The starting design was a nanobody modelled against the bacterial ribonuclease VapC, with all three CDR loops resting on a patch of helices and neighbouring loops. Every structure and binding outcome here is a computed prediction, not an experimental measurement.

Target: MGQLVMASSSIIYIDTSIFIYTVEGNPDYYSLLQPLWSKFQLGEIEIISSELILMETLVVPLRNANNALIADYEQLLLSSDMRLISISQSVLSQAATLRATTNLKTPDAIHAATALSVNCTQFITNDKAFRNVSGLPVVVLSEVLAS

Starting nanobody: QVQLQESGGGLVQAGGSLRLSCAASERRFSIFIMGWFRQGPGKEREFAAAITKFFRITYYADSVKGRFTISRDNDKNTVYLQMNSLKPDDTAVYYCAAGVRIRRTPEIREEDFDYWGQGTQVTVSS

The two are predicted to dock like this:
Amino acid sequence: MGQLVMASSSIIYIDTSIFIYTVEGNPDYYSLLQPLWSKFQLGEIEIISSELILMETLVVPLRNANNALIADYEQLLLSSDMRLISISQSVLSQAATLRATTNLKTPDAIHAATALSVNCTQFITNDKAFRNVSGLPVVVLSEVLAS
Amino acid sequence: QVQLQESGGGLVQAGGSLRLSCAASERRFSIFIMGWFRQGPGKEREFAAAITKFFRITYYADSVKGRFTISRDNDKNTVYLQMNSLKPDDTAVYYCAAGVRIRRTPEIREEDFDYWGQGTQVTVSS
């Protein structure tokens, strides 16, 4: 079983699945994410994502009226030193290009375009489709786990 | 909003042990970090120990490392401080503290905490 490896001062982009694994305690991936959140809390790395994550994480908890889970997501997304990047016109234009040249669906294209715009050092996901994006430094969690 | 209730303080002989508990009044409150500060006679309040919600990452002051163990029950929003090998210098009012904001910091400071308990006295006799 491998480990996530991140150099000091790395800028780490994470997609929606990583937030869900963290907040909801995914039995397969939660422990693998320990170095990510430990290094972040110690100030060794930055974590960034898109404001799109706010919508993506809250739909199910809102549907289920799960107030505790809503509060946990809102804490991580709105009350933390993590950076959430706005969805700008340039991000949307880049996302359109990515959709035209890859099999990415719209939410994933927005994440990839956002990550490219900030020149992240790693893009952590569990979706292998992101490897089709040129210049995106993708790390796939299931492959780290299996290594 | 959030009220913190400490328990477990008291008088103990040097070399003895005590376990402090602190419960938050609202279990569904999203508390990221819980910890303990202490204030000895004539001293400023100082950090003792803290633990995070995610991955239970722990922080200890050098003066208590190896002797104190912090743990946390996320379902009950309760933090515990197991204090072993107690010394007279550990005599203090111990304050439970809770913070909601997820910080990037190598050191724990009082400004990382939003809510404070009233304190519980620990007295270690020689």
């Amino acid at each position: 079983m491998g480990q996530l490896v991140m150099a000091s001062s790395s800028i780490i982009y994470i997609d929606t699945s990583i937030f869900i694994y963290t907040v909801e305690g995914n039995p397969d991936y939660y422990s693998l994410l320990q170095p990510l959140w430990s290094k972040f809390q110690l100030g060794e790395i930055e974590i960034i994502s898109s404001e799109l994550i706010l919508m993506e994480t809250l739909v199910v908890p809102l549907r289920n009226a799960n107030n505790a889970l809503i509060a946990d997501y809102e804490q991580l997304l709105l009350s933390s030193d993590m950076r959430l990047i706005s969805i700008s016109q340039s991000v949307l234009s880049q996302a359109a290009t990515l959709r035209a040249t890859t099999n990415l669906k719209t939410p994933d294209a927005i994440h990839a375009a956002t990550a490219l715009s900030v020149n992240c050092t790693q893009f952590i996901t569990n979706d292998k489709a992101f490897r089709n994006v040129s210049g995106l430094p993708v790390v796939v969690l299931s492959e780290v786990l299996a290594s | 909003q959030v009220q913190l209730q400490e328990s477990g303080g008291g008088l103990v002989q040097a070399g003895g042990s005590l376990r402090l508990s602190c419960a938050a009044s609202e279990r569904r409150f999203s508390i990221f970090i819980m910890g303990w500060f202490r204030q000895g006679p004539g001293k400023e309040r100082e950090f003792a120990a803290a633990i995070t919600k995610f991955f239970r990452i722990t922080y200890y002051a050098d003066s208590v490392k190896g002797r104190f163990t912090i743990s946390r029950d996320n379902d009950k929003n309760t933090v515990y401080l197991q204090m072993n090998s107690l010394k007279p210098d550990d005599t203090a009012v111990y304050y439970c503290a809770a913070g909601v904001r997820i910080r990037r910091t190598p050191e724990i400071r009082e400004e990382d905490f939003d809510y404070w308990g009233q304190g519980t006295q620990v007295t270690v006799s020689s």

Numbering is sequential along each chain, not an antibody scheme. In CDR1, Ser30 hydrogen-bonded to target Asp72 and Gln75. In CDR2, Phe55 nestled among target Tyr30, Leu33, Gln34 and Trp37. CDR3 ran along target Ser79 to Asp81, and its Arg104 reached the backbone of target Gly43 and Ile45. This design was the first template, meaning the best so far, on which each trial was built and judged.

The first trial, Arg104→Leu, was strongly disfavored by the calculation. Besides its hydrogen bonds, the arginine had lain against target Phe40, Gly43 and Asp81. With leucine, the nanobody could not be placed reliably, probably because a short hydrocarbon side chain cannot bond to the target's backbone.

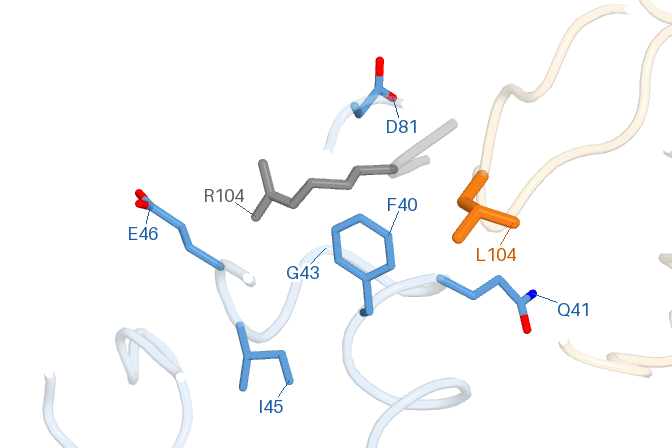
Arg104→Leu near target Phe40, Gly43, Ile45 and Asp81, with the old side chain gray, the new one orange and target residues blue. Only one of the repeated predictions is pictured each time, with dashes for its possible hydrogen bonds; some don't hold up in repeat predictions, and the text doesn't count them.

Ser30→Arg with Thr105→Tyr made the modelled interaction weaker. Arg30 traded serine's side-chain hydrogen bonds for a salt bridge to target Asp72, while Tyr105 merely kept a backbone bond to target Gln41. Elsewhere, binder Thr52 left target Gln41 and binder Arg101 left target Ser80, losses that may have outweighed the bridge.

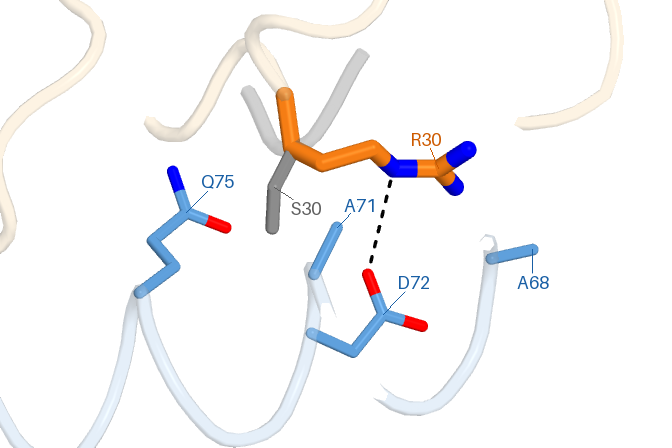
Ser30→Arg beside target Ala71, Asp72 and Gln75.

For Phe32→Pro in CDR1, the predicted effect was positive. Phenylalanine had leaned on target Gln41, whereas proline met target Gln75. Binder Ser30 lost its side-chain bonds, but Lys53 gained one to target Gln75, and Phe54 reached target Val23 and Asp72. The small, rigid proline may have let the loops settle better, and it joined the template.

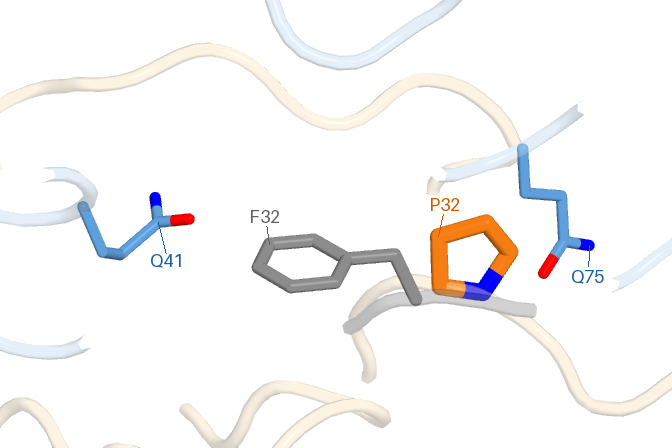
Phe32→Pro with target Gln41 and Gln75.

Next came Ser30→Arg with Ile57→Asp, computed to be highly unfavorable. Arg30 again bridged to target Asp72. In CDR2, Ile57 had covered target Ser38 and Gln41, while aspartate hydrogen-bonded to target Gln34 and Ser38. Those bonds may not have repaid the cost of stripping water from a charged group.

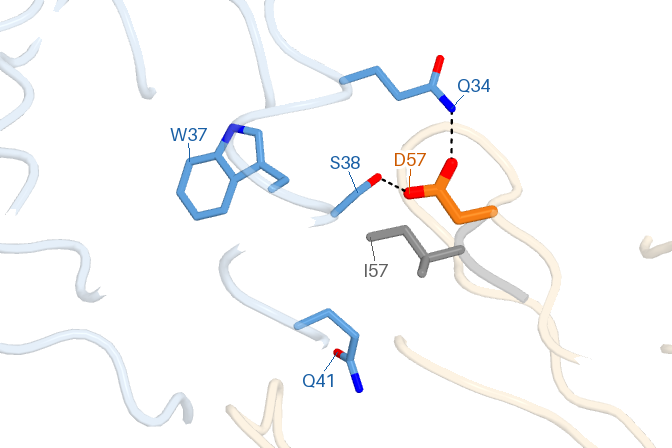
Ile57→Asp near target Gln34, Ser38 and Gln41.

Combining Phe55→Ser and Ile102→Gln left the modelled interaction far weaker. Phe55 had filled the site around target Leu33 and Trp37, and Ile102 had made a backbone bond to target Ser79. No dependable placement emerged afterwards, plausibly because both hydrophobic side chains had become polar.

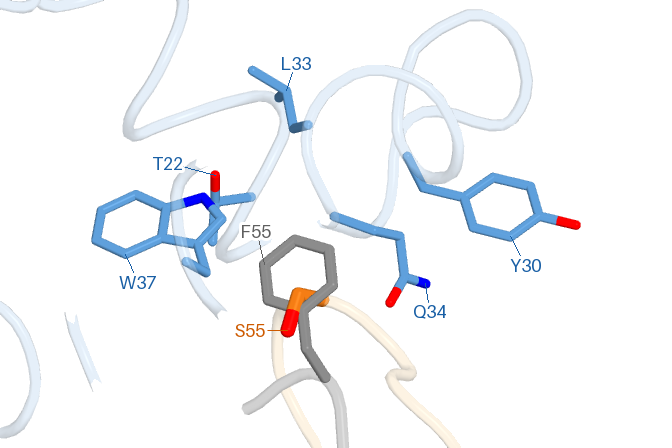
Phe55→Ser among target Thr22, Tyr30, Leu33, Gln34 and Trp37.

Arg56→Gly in CDR2 with Asp112→Ile in CDR3 was favored by the calculation. Neither position touched the target consistently, before or after, so direct contacts do not explain this. The effect may have been indirect: binder Thr52 and the Phe54 backbone gained hydrogen bonds to target Gln41, and Ile57 reached target Leu42, although Phe54 and Phe55 lost some packing. Both changes were kept.

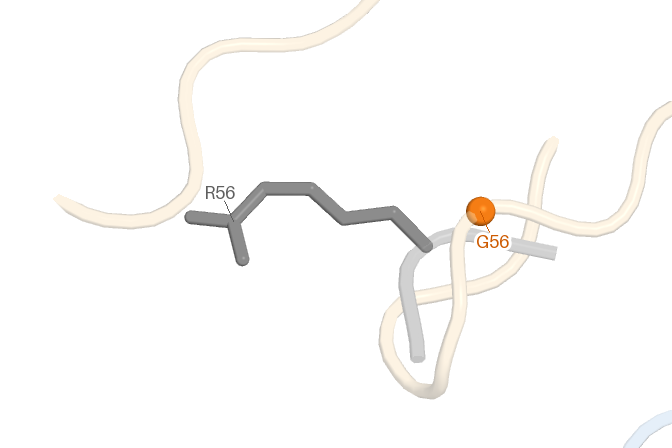
Arg56→Gly, with no target residue close enough to draw.

The CDR1 pair Arg28→Thr and Ser30→Tyr made the modelled interaction stronger. Position 28 gave up only a glancing contact with target Ala71. Binder Tyr30 kept the backbone bond to target Gln75 and laid its ring against target Asp72 and Leu76. That broader surface may have outweighed the loss of binder Lys53's salt bridge to target Asp72. Binder Phe54 also gained contact with target Trp37, and both changes entered the template.

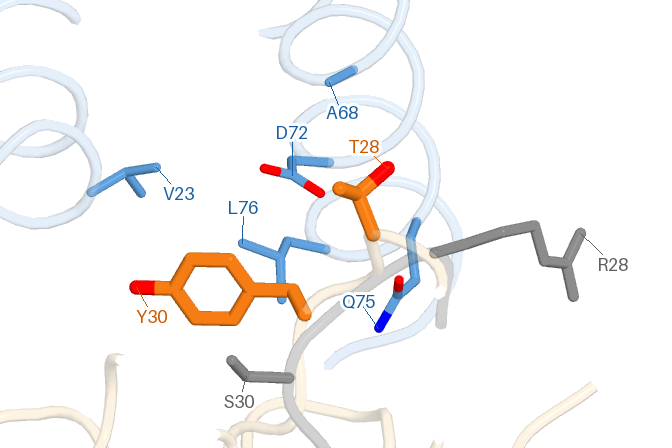
Ser30→Tyr and Arg28→Thr, with target Asp72, Gln75 and Leu76.

Phe54→Lys with Phe55→Tyr had a strongly negative predicted effect. Phe54 had rested against target Thr22 and Trp37, beside Phe55's site, and the variant found no trustworthy placement. A charge on this largely nonpolar surface is a likely cause, though the added hydroxyl may have contributed.

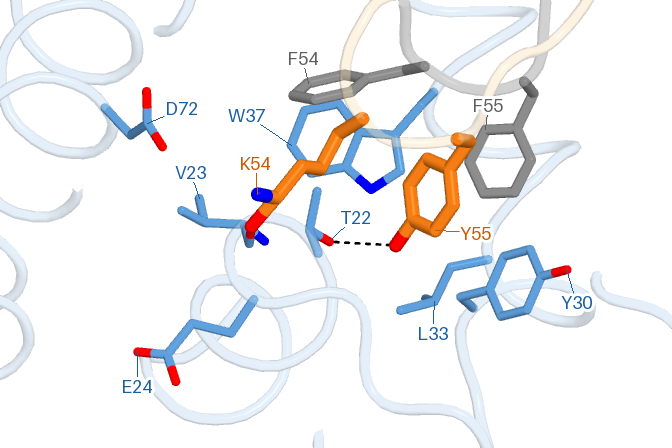
Phe54→Lys and Phe55→Tyr near target Thr22, Tyr30, Leu33 and Trp37.

With Thr52→Ala and Phe55→His, the modelled interaction became much weaker. Alanine only grazed target Gln41, where threonine had fitted closely. Histidine left target Tyr30 and Leu33 for Ser38 and Gln41, and the nanobody shifted. The smaller, more polar ring seemed less able to hold phenylalanine's place.

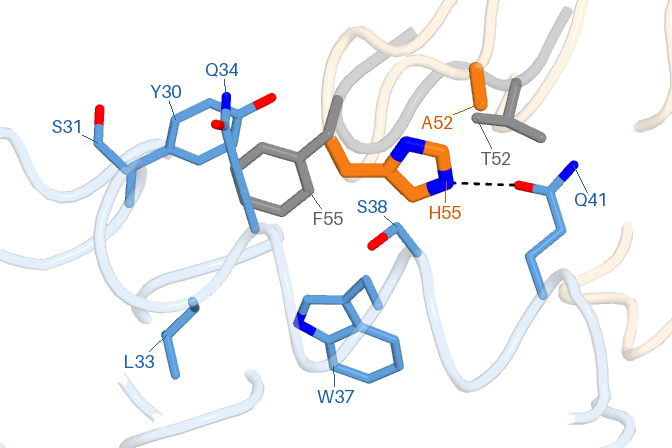
Phe55→His and Thr52→Ala with target Gln34, Trp37, Ser38 and Gln41.

A trial of Phe29→Arg and Phe55→Leu was heavily disfavored by the calculation. Leucine retained phenylalanine's target neighbours. In CDR1, Phe29 had only brushed target Gln75, whereas arginine formed a salt bridge to target Asp72. The nanobody moved, however, and its Tyr30 lost target Leu76. Either ring may have helped maintain the earlier fit.

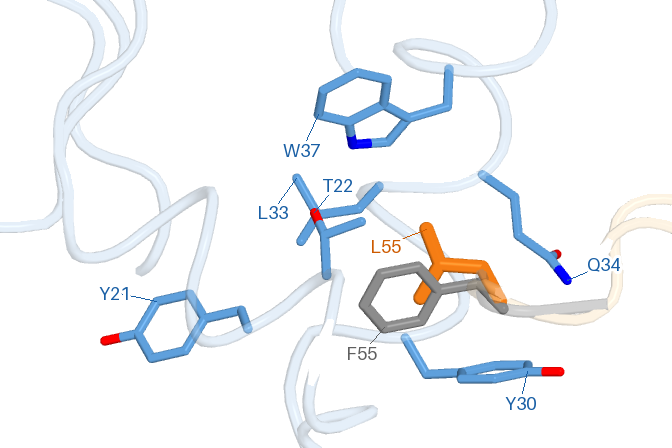
Phe55→Leu near target Tyr30, Leu33 and Trp37, with the old binder overlaid on the new pose.

On its own, Tyr59→Phe in CDR2 was computed to be unfavorable. The ring still lay against target Leu42, but the hydrogen bond to the backbone of target Gln41 disappeared. Since only a hydroxyl was removed, that bond probably accounted for the difference.

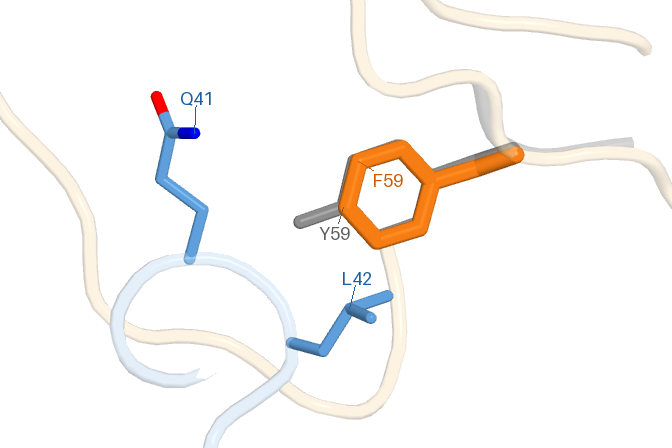
Tyr59→Phe beside target Gln41 and Leu42.

In CDR3, Ile102→Met with Arg103→Thr weakened the modelled interaction greatly. Isoleucine had nestled against target Phe19, Phe40 and Leu76; methionine lost Phe19 but reached target Trp37 and Ser80. Threonine gave up arginine's salt bridge to target Asp81 for marginal contacts. The lost charge pairing is a plausible cause, though it was not tested alone.

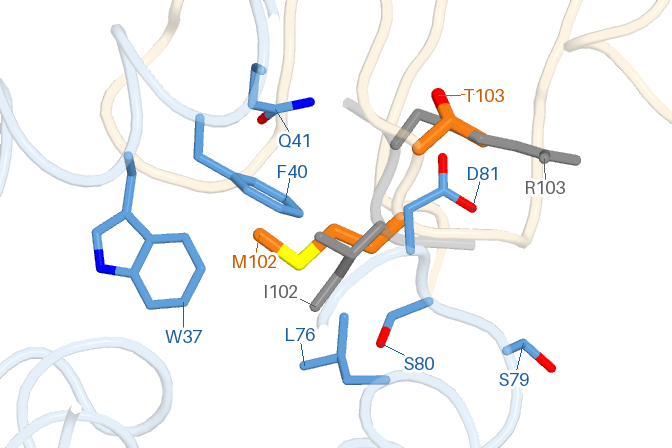
Ile102→Met and Arg103→Thr among target Trp37, Phe40, Leu76 and Asp81.

For Arg103→Lys with Pro106→Arg, the predicted effect was sharply negative. Lysine touched target Asp81 without forming the salt bridge, while position 106 stayed on the fringe, near target Leu42. Arginine's shape may matter at 103 beyond its charge, or removing proline may have loosened CDR3.

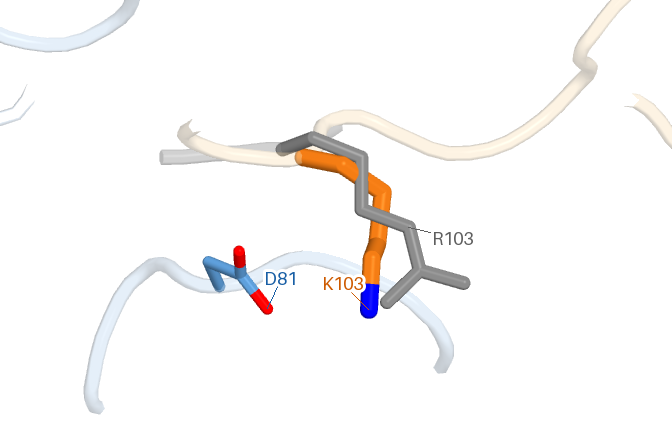
Arg103→Lys next to target Asp81.

Phe55→Tyr together with Arg104→Val was computed to be very unfavorable. Tyrosine preserved the ring's contacts and added a hydrogen bond to the backbone of target Tyr30. Valine replaced arginine's whole network with a backbone bond to target Gln41. Given the first trial, losing Arg104 is the likelier cause.

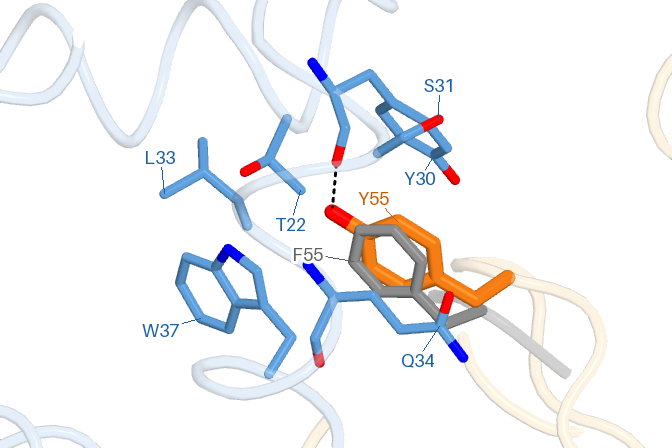
Phe55→Tyr among target Tyr30, Leu33, Gln34 and Trp37.

The binder changes Tyr30→Ser and Thr105→Ser made the modelled interaction much weaker. Ser105 kept the backbone bond to target Gln41. Ser30 hydrogen-bonded to target Asp72 but lacked the ring's contact with target Leu76, and binder Phe54 parted from target Trp37 and Gln41. This suggests that the ring mattered, though the change at 105 may share responsibility.

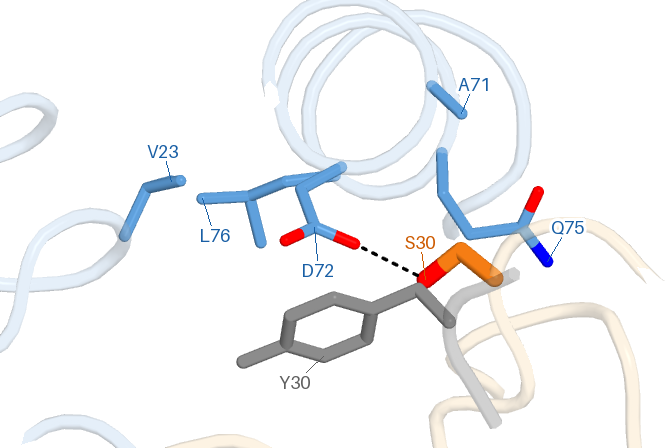
Binder Tyr30→Ser with target Asp72, Gln75 and Leu76.

The best design overall therefore carried Arg28→Thr, Ser30→Tyr, Phe32→Pro, Arg56→Gly and Asp112→Ile. Its modelled interaction was far stronger than the starting design's, and its interface was predicted with confidence.

Final nanobody: QVQLQESGGGLVQAGGSLRLSCAASERTFYIPIMGWFRQGPGKEREFAAAITKFFGITYYADSVKGRFTISRDNDKNTVYLQMNSLKPDDTAVYYCAAGVRIRRTPEIREEIFDYWGQGTQVTVSS

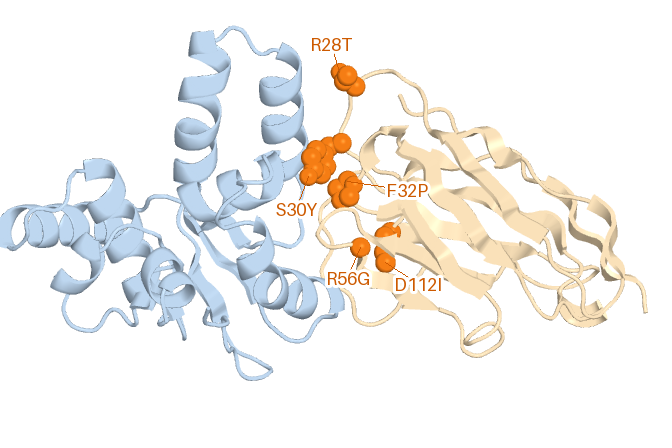
The final complex, with the target pale blue, the binder pale orange and the side chains that differ from the start as orange spheres.

Against VapC, the predictions favor a binder that combines hydrophobic contact on the helices with hydrogen bonds to the target's backbone. Single changes give the clearest evidence: Arg104 for the backbone of target Gly43 and Ile45, Tyr59 with its hydroxyl for that of target Gln41, and proline over phenylalanine at 32.

Paired changes suggest the rest. They favor phenylalanines at 54 and 55 around target Trp37, tyrosine at 30 against target Asp72 and Leu76, isoleucines at 57 and 102, and Arg103 facing target Asp81. Gly56 and Ile112 were favored together without steady target contact.

The calculations argue against shortening the arginines at 103 and 104, or putting small polar or charged groups at CDR2's hydrophobic contacts. They also caution against chasing salt bridges to target Asp72: every trial that gained one was disfavored.